Designing an antibody Fv against a lysyl-tRNA synthetase

An arginine in a loop between two strands is the landmark of this site, with aromatic and aliphatic side chains lying nearby. The target is lysyl-tRNA synthetase from the Microgenomates group, possibly a single domain of it. Nothing here is measured: all structures and binding effects are computational predictions.

Target sequence: MASRLEEILKEREKKIETLKLMGIDLYPARSEKEAENREVVENFGKYEGKEMTLAGRIMAWREHGKLIFGQIQDQSGRIQLFIRADEMGSTDKEKQTIGFKDLELLDIGDFIQATGLVVKTRTGEVSLQVKEIKIPTRMKPSASGIWIS

Starting Fv: VH: QVQLQQSGPGLVKPSQTLSLTCGISGDSISSSDYAWNWLRQSPSRGLEWLGRTQYRSSWRNDYAVSMKSRITINPDTSRNQFSLQLNSVTPEDTAVYYCAREGIGSDSGPVFAFGVWGRGTLVTVSS VL: QSVLTQPPSASGTPGQRVTISCSGSSSINSNYYVNWYQQVPGKPPKLLIYYNDDRPSGVSDRFSGSKSGTSASLAISGLQSEDEADYYCEAFNFFSPYDVFGGGTKLTVL

The two are predicted to dock like this:
Amino acid sequence: MASRLEEILKEREKKIETLKLMGIDLYPARSEKEAENREVVENFGKYEGKEMTLAGRIMAWREHGKLIFGQIQDQSGRIQLFIRADEMGSTDKEKQTIGFKDLELLDIGDFIQATGLVVKTRTGEVSLQVKEIKIPTRMKPSASGIWIS
Amino acid sequence: QVQLQQSGPGLVKPSQTLSLTCGISGDSISSSDYAWNWLRQSPSRGLEWLGRTQYRSSWRNDYAVSMKSRITINPDTSRNQFSLQLNSVTPEDTAVYYCAREGIGSDSGPVFAFGVWGRGTLVTVSS
Amino acid sequence: QSVLTQPPSASGTPGQRVTISCSGSSSINSNYYVNWYQQVPGKPPKLLIYYNDDRPSGVSDRFSGSKSGTSASLAISGLQSEDEADYYCEAFNFFSPYDVFGGGTKLTVL
Repeated sequence: MASRLEEILKEREKKIETLKLMGIDLYPARSEKEAENREVVENFGKYEGKEMTLAGRIMAWREHGKLIFGQIQDQSGRIQLFIRADEMGSTDKEKQTIGFKDLELLDIGDFIQATGLVVKTRTGEVSLQVKEIKIPTRMKPSASGIWIS
Repeated sequence: QVQLQQSGPGLVKPSQTLSLTCGISGDSISSSDYAWNWLRQSPSRGLEWLGRTQYRSSWRNDYAVSMKSRITINPDTSRNQFSLQLNSVTPEDTAVYYCAREGIGSDSGPVFAFGVWGRGTLVTVSS
Repeated sequence: QSVLTQPPSASGTPGQRVTISCSGSSSINSNYYVNWYQQVPGKPPKLLIYYNDDRPSGVSDRFSGSKSGTSASLAISGLQSEDEADYYCEAFNFFSPYDVFGGGTKLTVL
């Protein structure tokens, strides 16, 4: 058990170092999310076809070649991420976006922000068809002193 | 290892109801990773998708447009099986009928494809 | 209802590369994806290619798929006698529950 945990932590550390070397900021501050995940899922008709930015922790991540099914969870609930290789770009240090090939550097429990179209897949699953994935950037405190650490 | 075992009569009279059952071993019919499909194959029409049943929070059925007035697919969780009923059959419904597992979820392997098939059941519609 | 068109037959000699086409109507777009199945006589279909060009575990890399516009192709390289079978394309859309099959292509190995 201890050696299994040590292996998991070491693997995570390698991925973190790789992201740092690519210039990705790993210290989340505040996401640009526009709605709670549950609100979008339960009110699909209101959000259908809209481009939305949602956020949460990765709860599931399954790769099928050029297709990834993920789930992110916020305090309200989960939403599926539907990720197609042909809908995403390369990793971009200036935009702080993570490209399709580099999504393997993310792990279960990571906090991410996803931007894409609200859709329903052929199974009837309300999902975000992802165009961009970011680790949220840190915001500077305002004059009021409010920030997230 | 997942296996699909088909059963049902191979001869049905015109105007009656065709009834088939597909038993599932090695998986649960209520798994959110899979959808359960019926298809058929005949020399005149080739391979046709008929419909599916799946469980994701609740049961959902989808049927081919050409079939939806006559077809019912029912899951049976207690027996881990699903059935096909096709009403008012004619000789044009003579075919080999297949059940098949479709991957739809995060642990399924190939998604949106029929990766596991039953052996098929020839159903002849004749008086 | 949309129909996928395949040539009814194809042939090749051992070691050759053979392609089988699958074309749809002009209404097929970037949200349509193609799967391929092999059917040996007397047996159910077997999945060869899914999502245009992905191979399931256990399928030889001699089989490859591609899609361009409304047309898809299955290629078989290094043709072998056991490749003699019927081949079916299937199209699906990520946002529709419906599936459509091609009429099938009988491949003969000469």

Numbering runs sequentially along each chain rather than following an antibody scheme. Binder residues are labelled heavy or light, and all others belong to the target.

The arginine is R122. At the start it forms salt bridges with heavy E102 and light D99 and rests against heavy F112 and light F92. Light F94 and F95 cover F82, while heavy CDR-H2 meets T123 and E125. Each candidate is made from, and compared with, the best design so far, called the template.

1. Heavy F112W, light N31I and light F94S together rank far worse. No reliable pose emerges, so only the old contacts offer clues. Isoleucine cannot keep light N31's hydrogen bond to R84, serine gives up the ring that light F94 lays on L67 and F82, and tryptophan may crowd F69, R122 and T123. Any of these could be responsible.

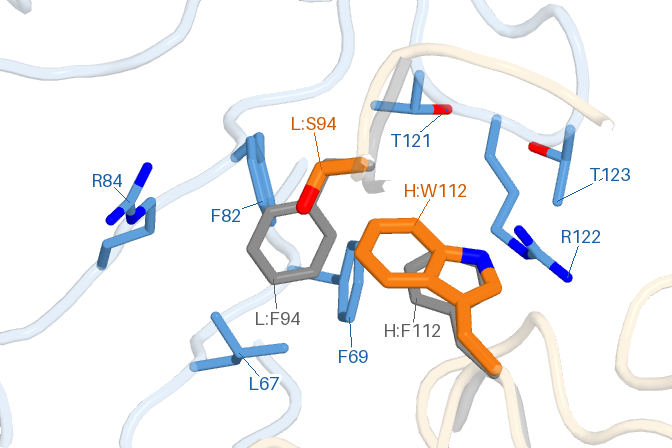
Light F94S and heavy F112W near F69, F82 and R122, with old side chains gray, new ones orange and target residues blue. These views use one predicted model apiece and draw its polar contacts as dashes; some don't hold up in repeat predictions, and the text doesn't count them.

2. Heavy F112D alone ranks about the same. This CDR-H3 position gives up packing on F69 and T123, stays against R122 and gains a salt bridge to it, while heavy D107 loses its backbone hydrogen bond to R62. Charge pairing seems to offset the losses, and the template is unchanged.

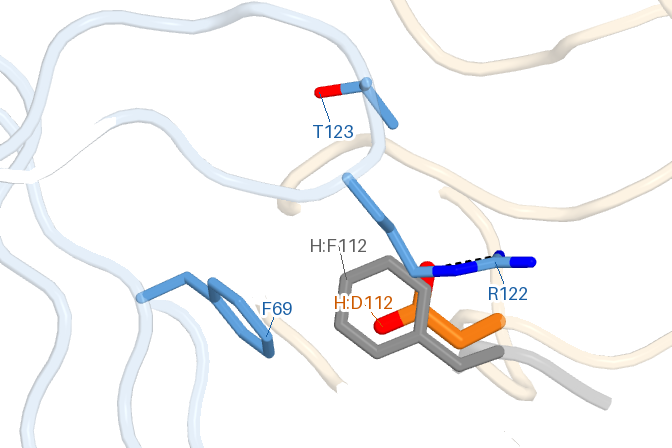
Heavy F112D with F69, R122 and T123.

3. The predicted effect of light P97D is negative. The proline only grazes R122, and the mutant has no dependable pose, so contacts do not explain the result. Proline's rigid backbone may help shape CDR-L3.

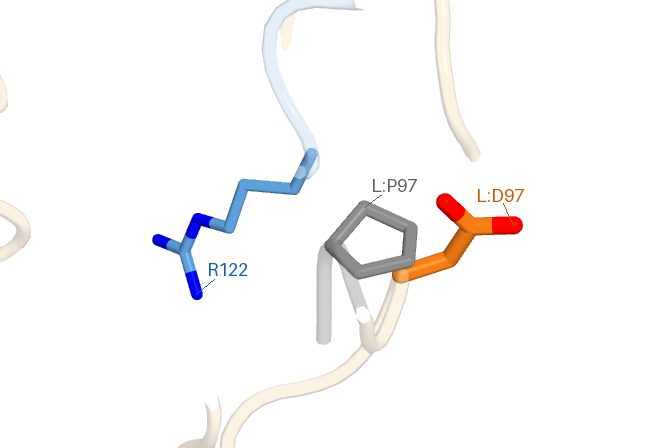
Light P97D with R122.

4. With heavy R52W, D107Q and V111Q, the candidate is expected to be a much weaker binder. Heavy R52 sits close to the like charge of R122, heavy D107 hydrogen-bonds to R62 through backbone, and heavy V111 brushes H64. Removing a repulsion could help in principle, but the complex cannot be modelled with confidence and the cause remains open.

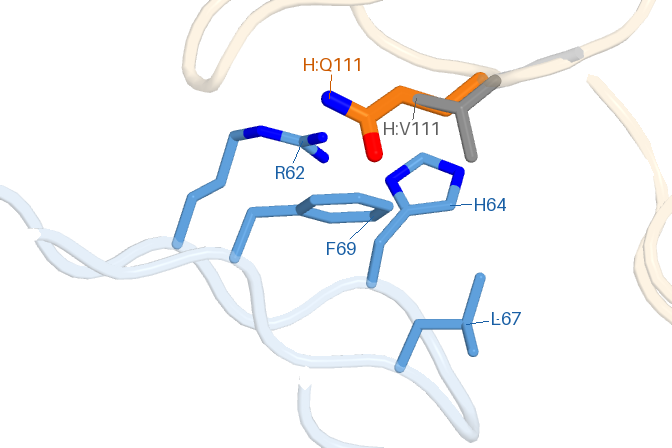
Heavy V111Q with R62, H64, L67 and F69.

5. Heavy I104T ranks better and becomes the template. The isoleucine makes no lasting target contact, whereas threonine packs on T123. Heavy G105 gains a backbone hydrogen bond to H64 and light D54 a salt bridge to K66, although heavy D107 lets go of R62. The smaller, more polar side chain may let CDR-H3 settle more closely.

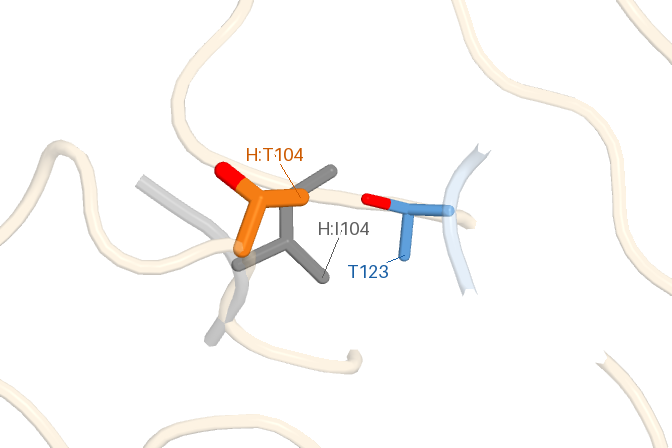
Heavy I104T with T123.

6. Combining heavy D107G, heavy F112D and light F94V is computed to be favorable, and all are carried forward. Heavy G107 forms a backbone hydrogen bond to H64, which the aspartate hardly reached, and heavy D112 pairs with R122. Light V94 drops L67 and R84 but keeps F82 and the backbone bond with R122. Light Y33 and D54 lose their bonds to D86 and K66, respectively. Heavy F112D was neutral on the earlier template, so the gain may lie in the other mutations or the combination.

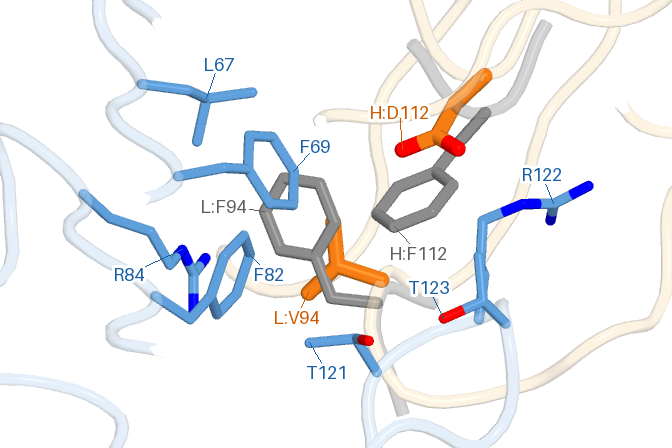
Light F94V and heavy F112D with L67, F69, F82, R84, R122 and T123.

7. Light F95V ranks far worse. The phenylalanine lies on F82 and V119, and with valine no trustworthy pose is found. Both are hydrophobic, so the likely problem is that valine is too short to cover this patch.

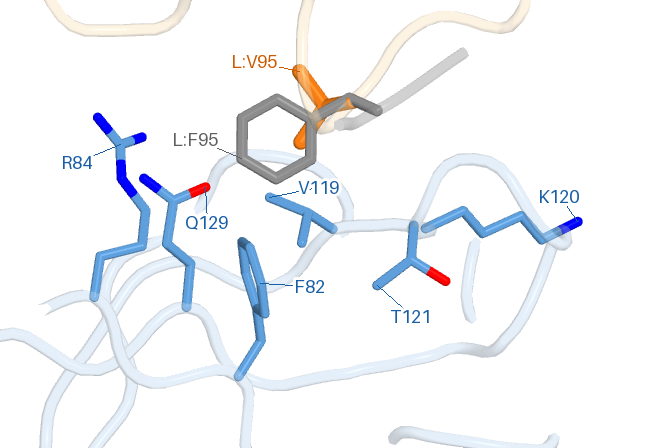
Light F95V with F82, V119 and neighboring target residues.

8. For heavy D112F with light S96A, the predicted effect is negative. The restored ring packs on F69, F82, R122 and T123 but forfeits the salt bridge. Light A96 lacks the serine's backbone hydrogen bond to R122, and heavy R60 and S106 release T123 and R62, respectively. Extra packing apparently does not repay these losses, though the mutations cannot be judged separately.

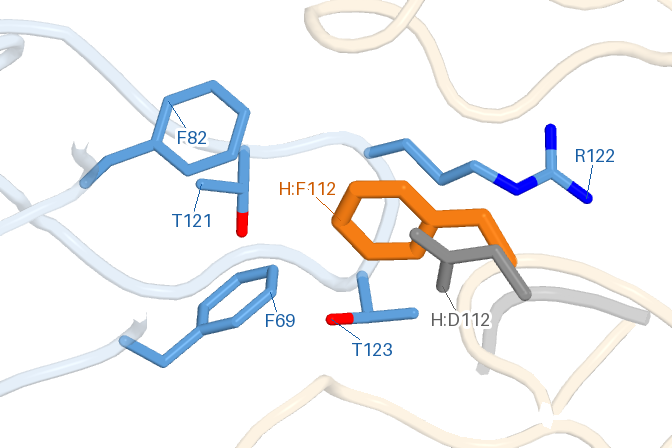
Heavy D112F with F69, F82, R122 and T123.

9. Light V94F, F95L and P97L are computed to be strongly unfavorable together. Light F94 spreads over F82, V119, T121 and Q129, and its backbone bond moves from R122 to K120. Light L95 leaves the hydrophobic patch for E48, while light L97 makes only glancing contact. Heavy D112 loses its salt bridge, and heavy Q54 and R60 leave T123. CDR-L3 appears to have slipped out of register.

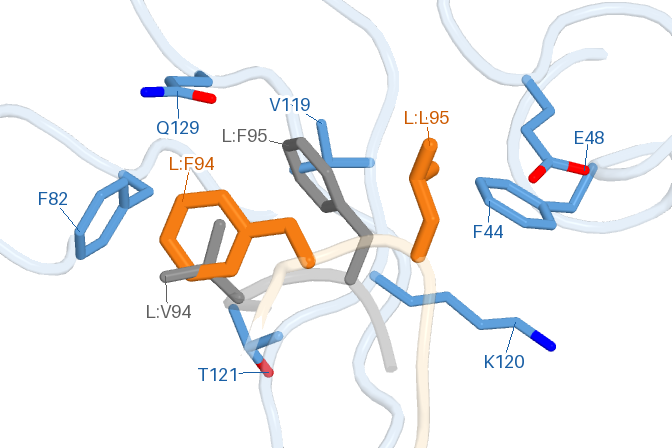
Light V94F and F95L with E48, F82, V119 and K120, the old binder laid onto the new pose.

10. Heavy T104Y, heavy G109Q and light Y51I give a candidate that ranks far worse. Heavy Y104 loses T123, light I51 scarcely reaches the L67 that tyrosine covered, and heavy Q109, like the glycine, only skims H64. The backbone bonds from heavy G105 and G107 to H64 disappear, as does light Y98's to R122. Added bulk may be displacing CDR-H3.

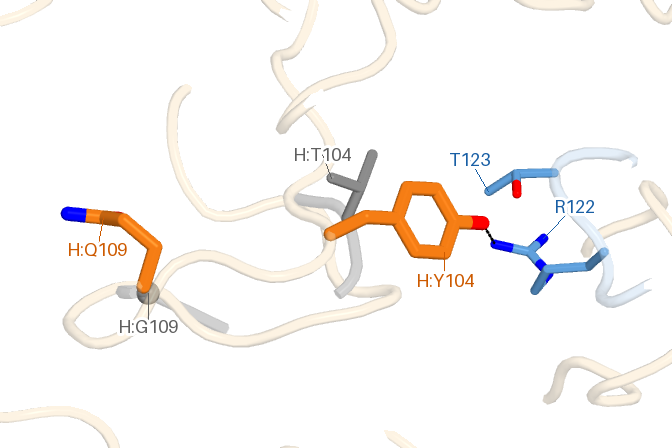
Heavy G109Q and T104Y with R122 and T123.

11. A weaker binder is expected from heavy T104G, heavy D112E and light S96K. Heavy G104 has no side chain to lay on T123. Heavy E112 still touches R122 but forms no salt bridge, suggesting that length matters as well as charge. Light K96 loses the backbone bond to R122, and heavy R56 its salt bridge with E125.

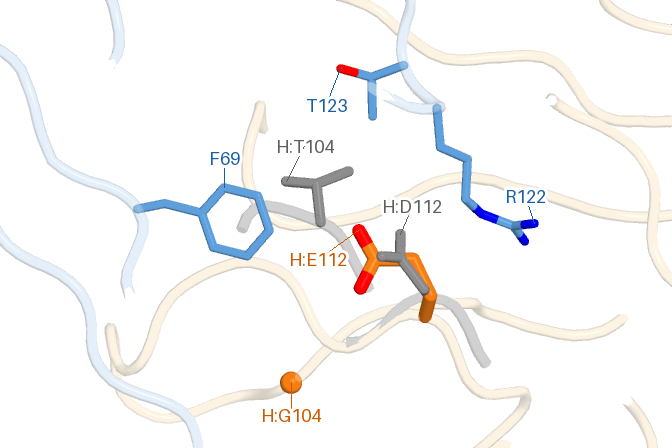
Heavy D112E and T104G with F69, R122 and T123.

12. The predicted effect of heavy T104S with light Y98R is strongly negative. Neither new residue holds a steady contact, so threonine's packing on T123 and tyrosine's backbone bond to R122 both go. Heavy R60 also leaves T123, and light Y33 its bond to R84. Serine lacks threonine's methyl group, and the new arginine may repel R122; either could contribute.

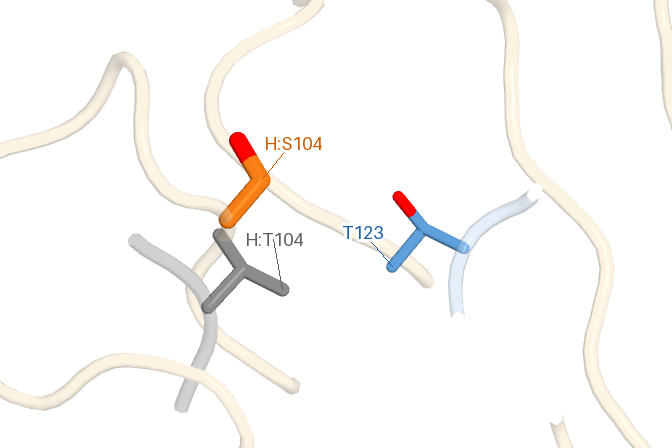
Heavy T104S with T123.

13. Heavy R60H, heavy G105N and light F92Y rank far worse as a set. Heavy N105 keeps its backbone bond to H64, adds packing on F69 and hydrogen-bonds to Q80, while light Y92 stays on R122. However, the shorter heavy H60 loses arginine's hold on T123 and G124, and light Y98 loses its bond to R122. These losses plausibly outweigh the gains.

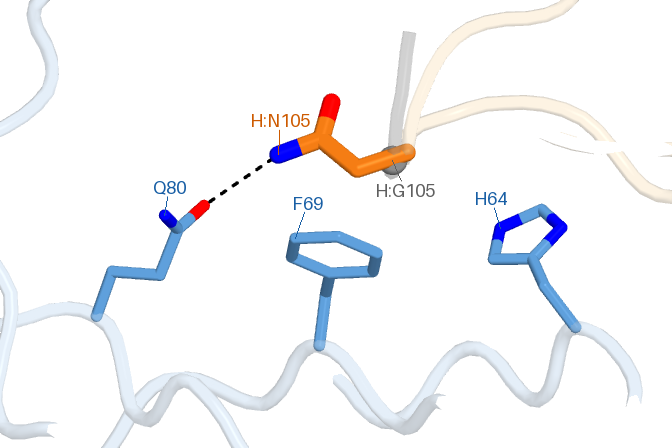
Heavy G105N with H64, F69 and Q80.

14. Heavy G105D with light D54M is expected to be a stronger binder and becomes the template. Heavy D105 packs on F69, hydrogen-bonds to Q80, T121 and T123, and switches its backbone bond from H64 to R62. Light M54 rests on H64 and G65, which aspartate only brushed. Heavy R56 adds contacts with T123 and E125, while heavy G107 releases H64. A short hydrogen-bond acceptor suits the polar cluster and a flexible nonpolar chain suits the histidine, but their shares of the gain are unknown.

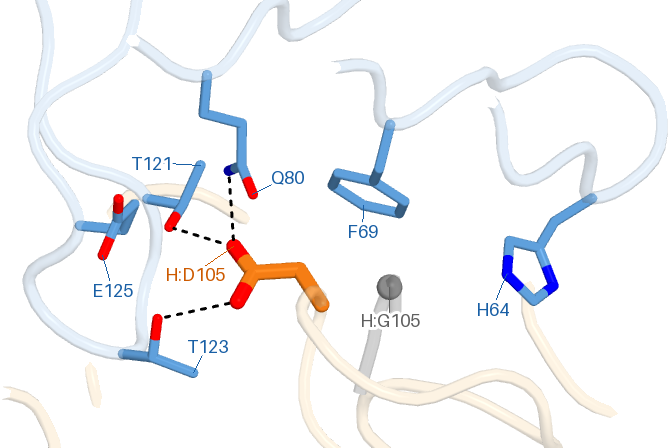
Heavy G105D with F69, Q80, T121 and T123.

15. Light M54D, V94Y and D99N are computed to be very unfavorable. Light D54 gives up the packing on H64 and G65, and light N99 reduces a salt bridge with R122 to a hydrogen bond. Light Y94 keeps valine's contacts, but light F95 comes off F82, perhaps crowded by the new ring, and light Y98 loses its bond to R122.

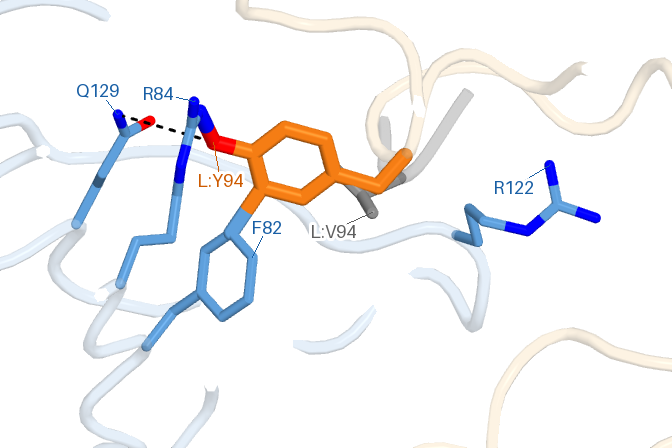
Light V94Y with F82, R84, R122 and Q129.

16. On its own, light S96N ranks worse. Serine's backbone bond to R122 is lost, and asparagine finds no steady partner. The pose shifts, with heavy R56 losing its hydrogen bond to T123 and its packing on E125, despite some new contacts elsewhere. Serine may be helping to hold the local loop shape.

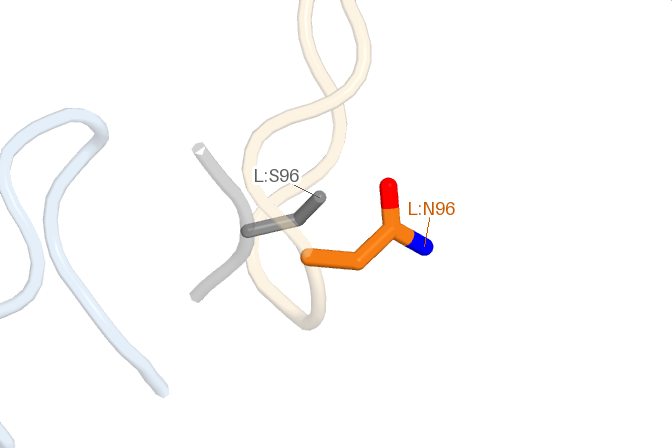
Light S96N, with the old binder laid onto the new pose and no target residue close enough to draw.

17. Heavy T104D has a negative predicted effect. Aspartate does not keep the packing on T123, and heavy R56 loses both T123 and E125, although light Y51 gains H64 and F69. Among the residues tried here, only threonine packs on T123, perhaps because it combines small size, branching and modest polarity.

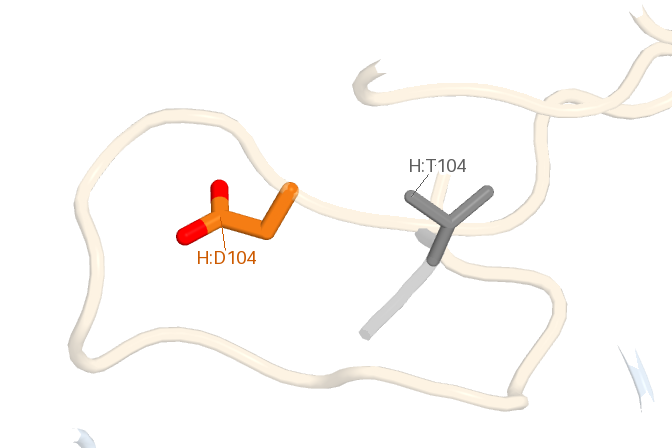
Heavy T104D, with the old binder laid onto the new pose and no target residue near enough to show.

The best design overall is candidate 14, carrying heavy I104T, G105D, D107G and F112D with light D54M and F94V. It ranks far better than the start, and its interface is predicted with confidence.

Final Fv: VH: QVQLQQSGPGLVKPSQTLSLTCGISGDSISSSDYAWNWLRQSPSRGLEWLGRTQYRSSWRNDYAVSMKSRITINPDTSRNQFSLQLNSVTPEDTAVYYCAREGTDSGSGPVDAFGVWGRGTLVTVSS VL: QSVLTQPPSASGTPGQRVTISCSGSSSINSNYYVNWYQQVPGKPPKLLIYYNDMRPSGVSDRFSGSKSGTSASLAISGLQSEDEADYYCEAFNVFSPYDVFGGGTKLTVL

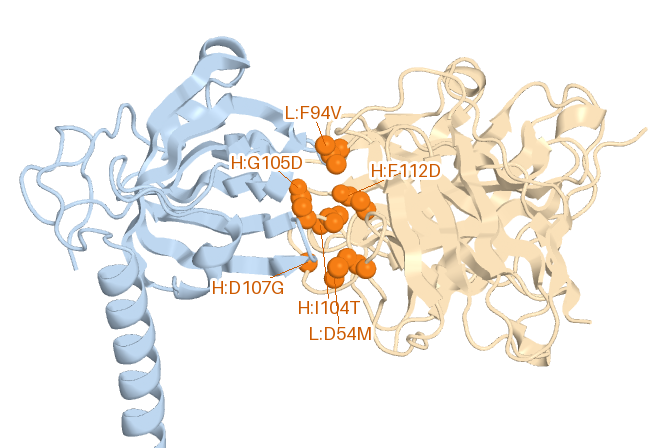
The whole final complex, with the target pale blue, the binder pale orange and side chains that differ from the start as orange spheres.

The predictions favor surrounding R122 with acids at heavy E102, heavy D112 and light D99, with light F92 packed against it, although phenylalanine at heavy 112 does about as well on the starting Fv. They also favor a CDR-L3 whose backbone bonds to R122 through light V94, S96 and Y98, with proline kept at light 97 and a full phenylalanine ring at light 95 over F82 and V119.

Around T123, the models prefer threonine at heavy 104 and retain the long arginines at heavy 56 and 60, the former pairing with E125. Aspartate at heavy 105 with methionine at light 54 is favored as a pair, and glycine at heavy 107 as part of a combination. The changes to avoid are shrinking light F95, replacing heavy T104 or light S96, and adding bulk that disturbs the backbone bonds of either CDR3. In these predictions, new contacts seldom compensate for loosening the hold on R122 and T123.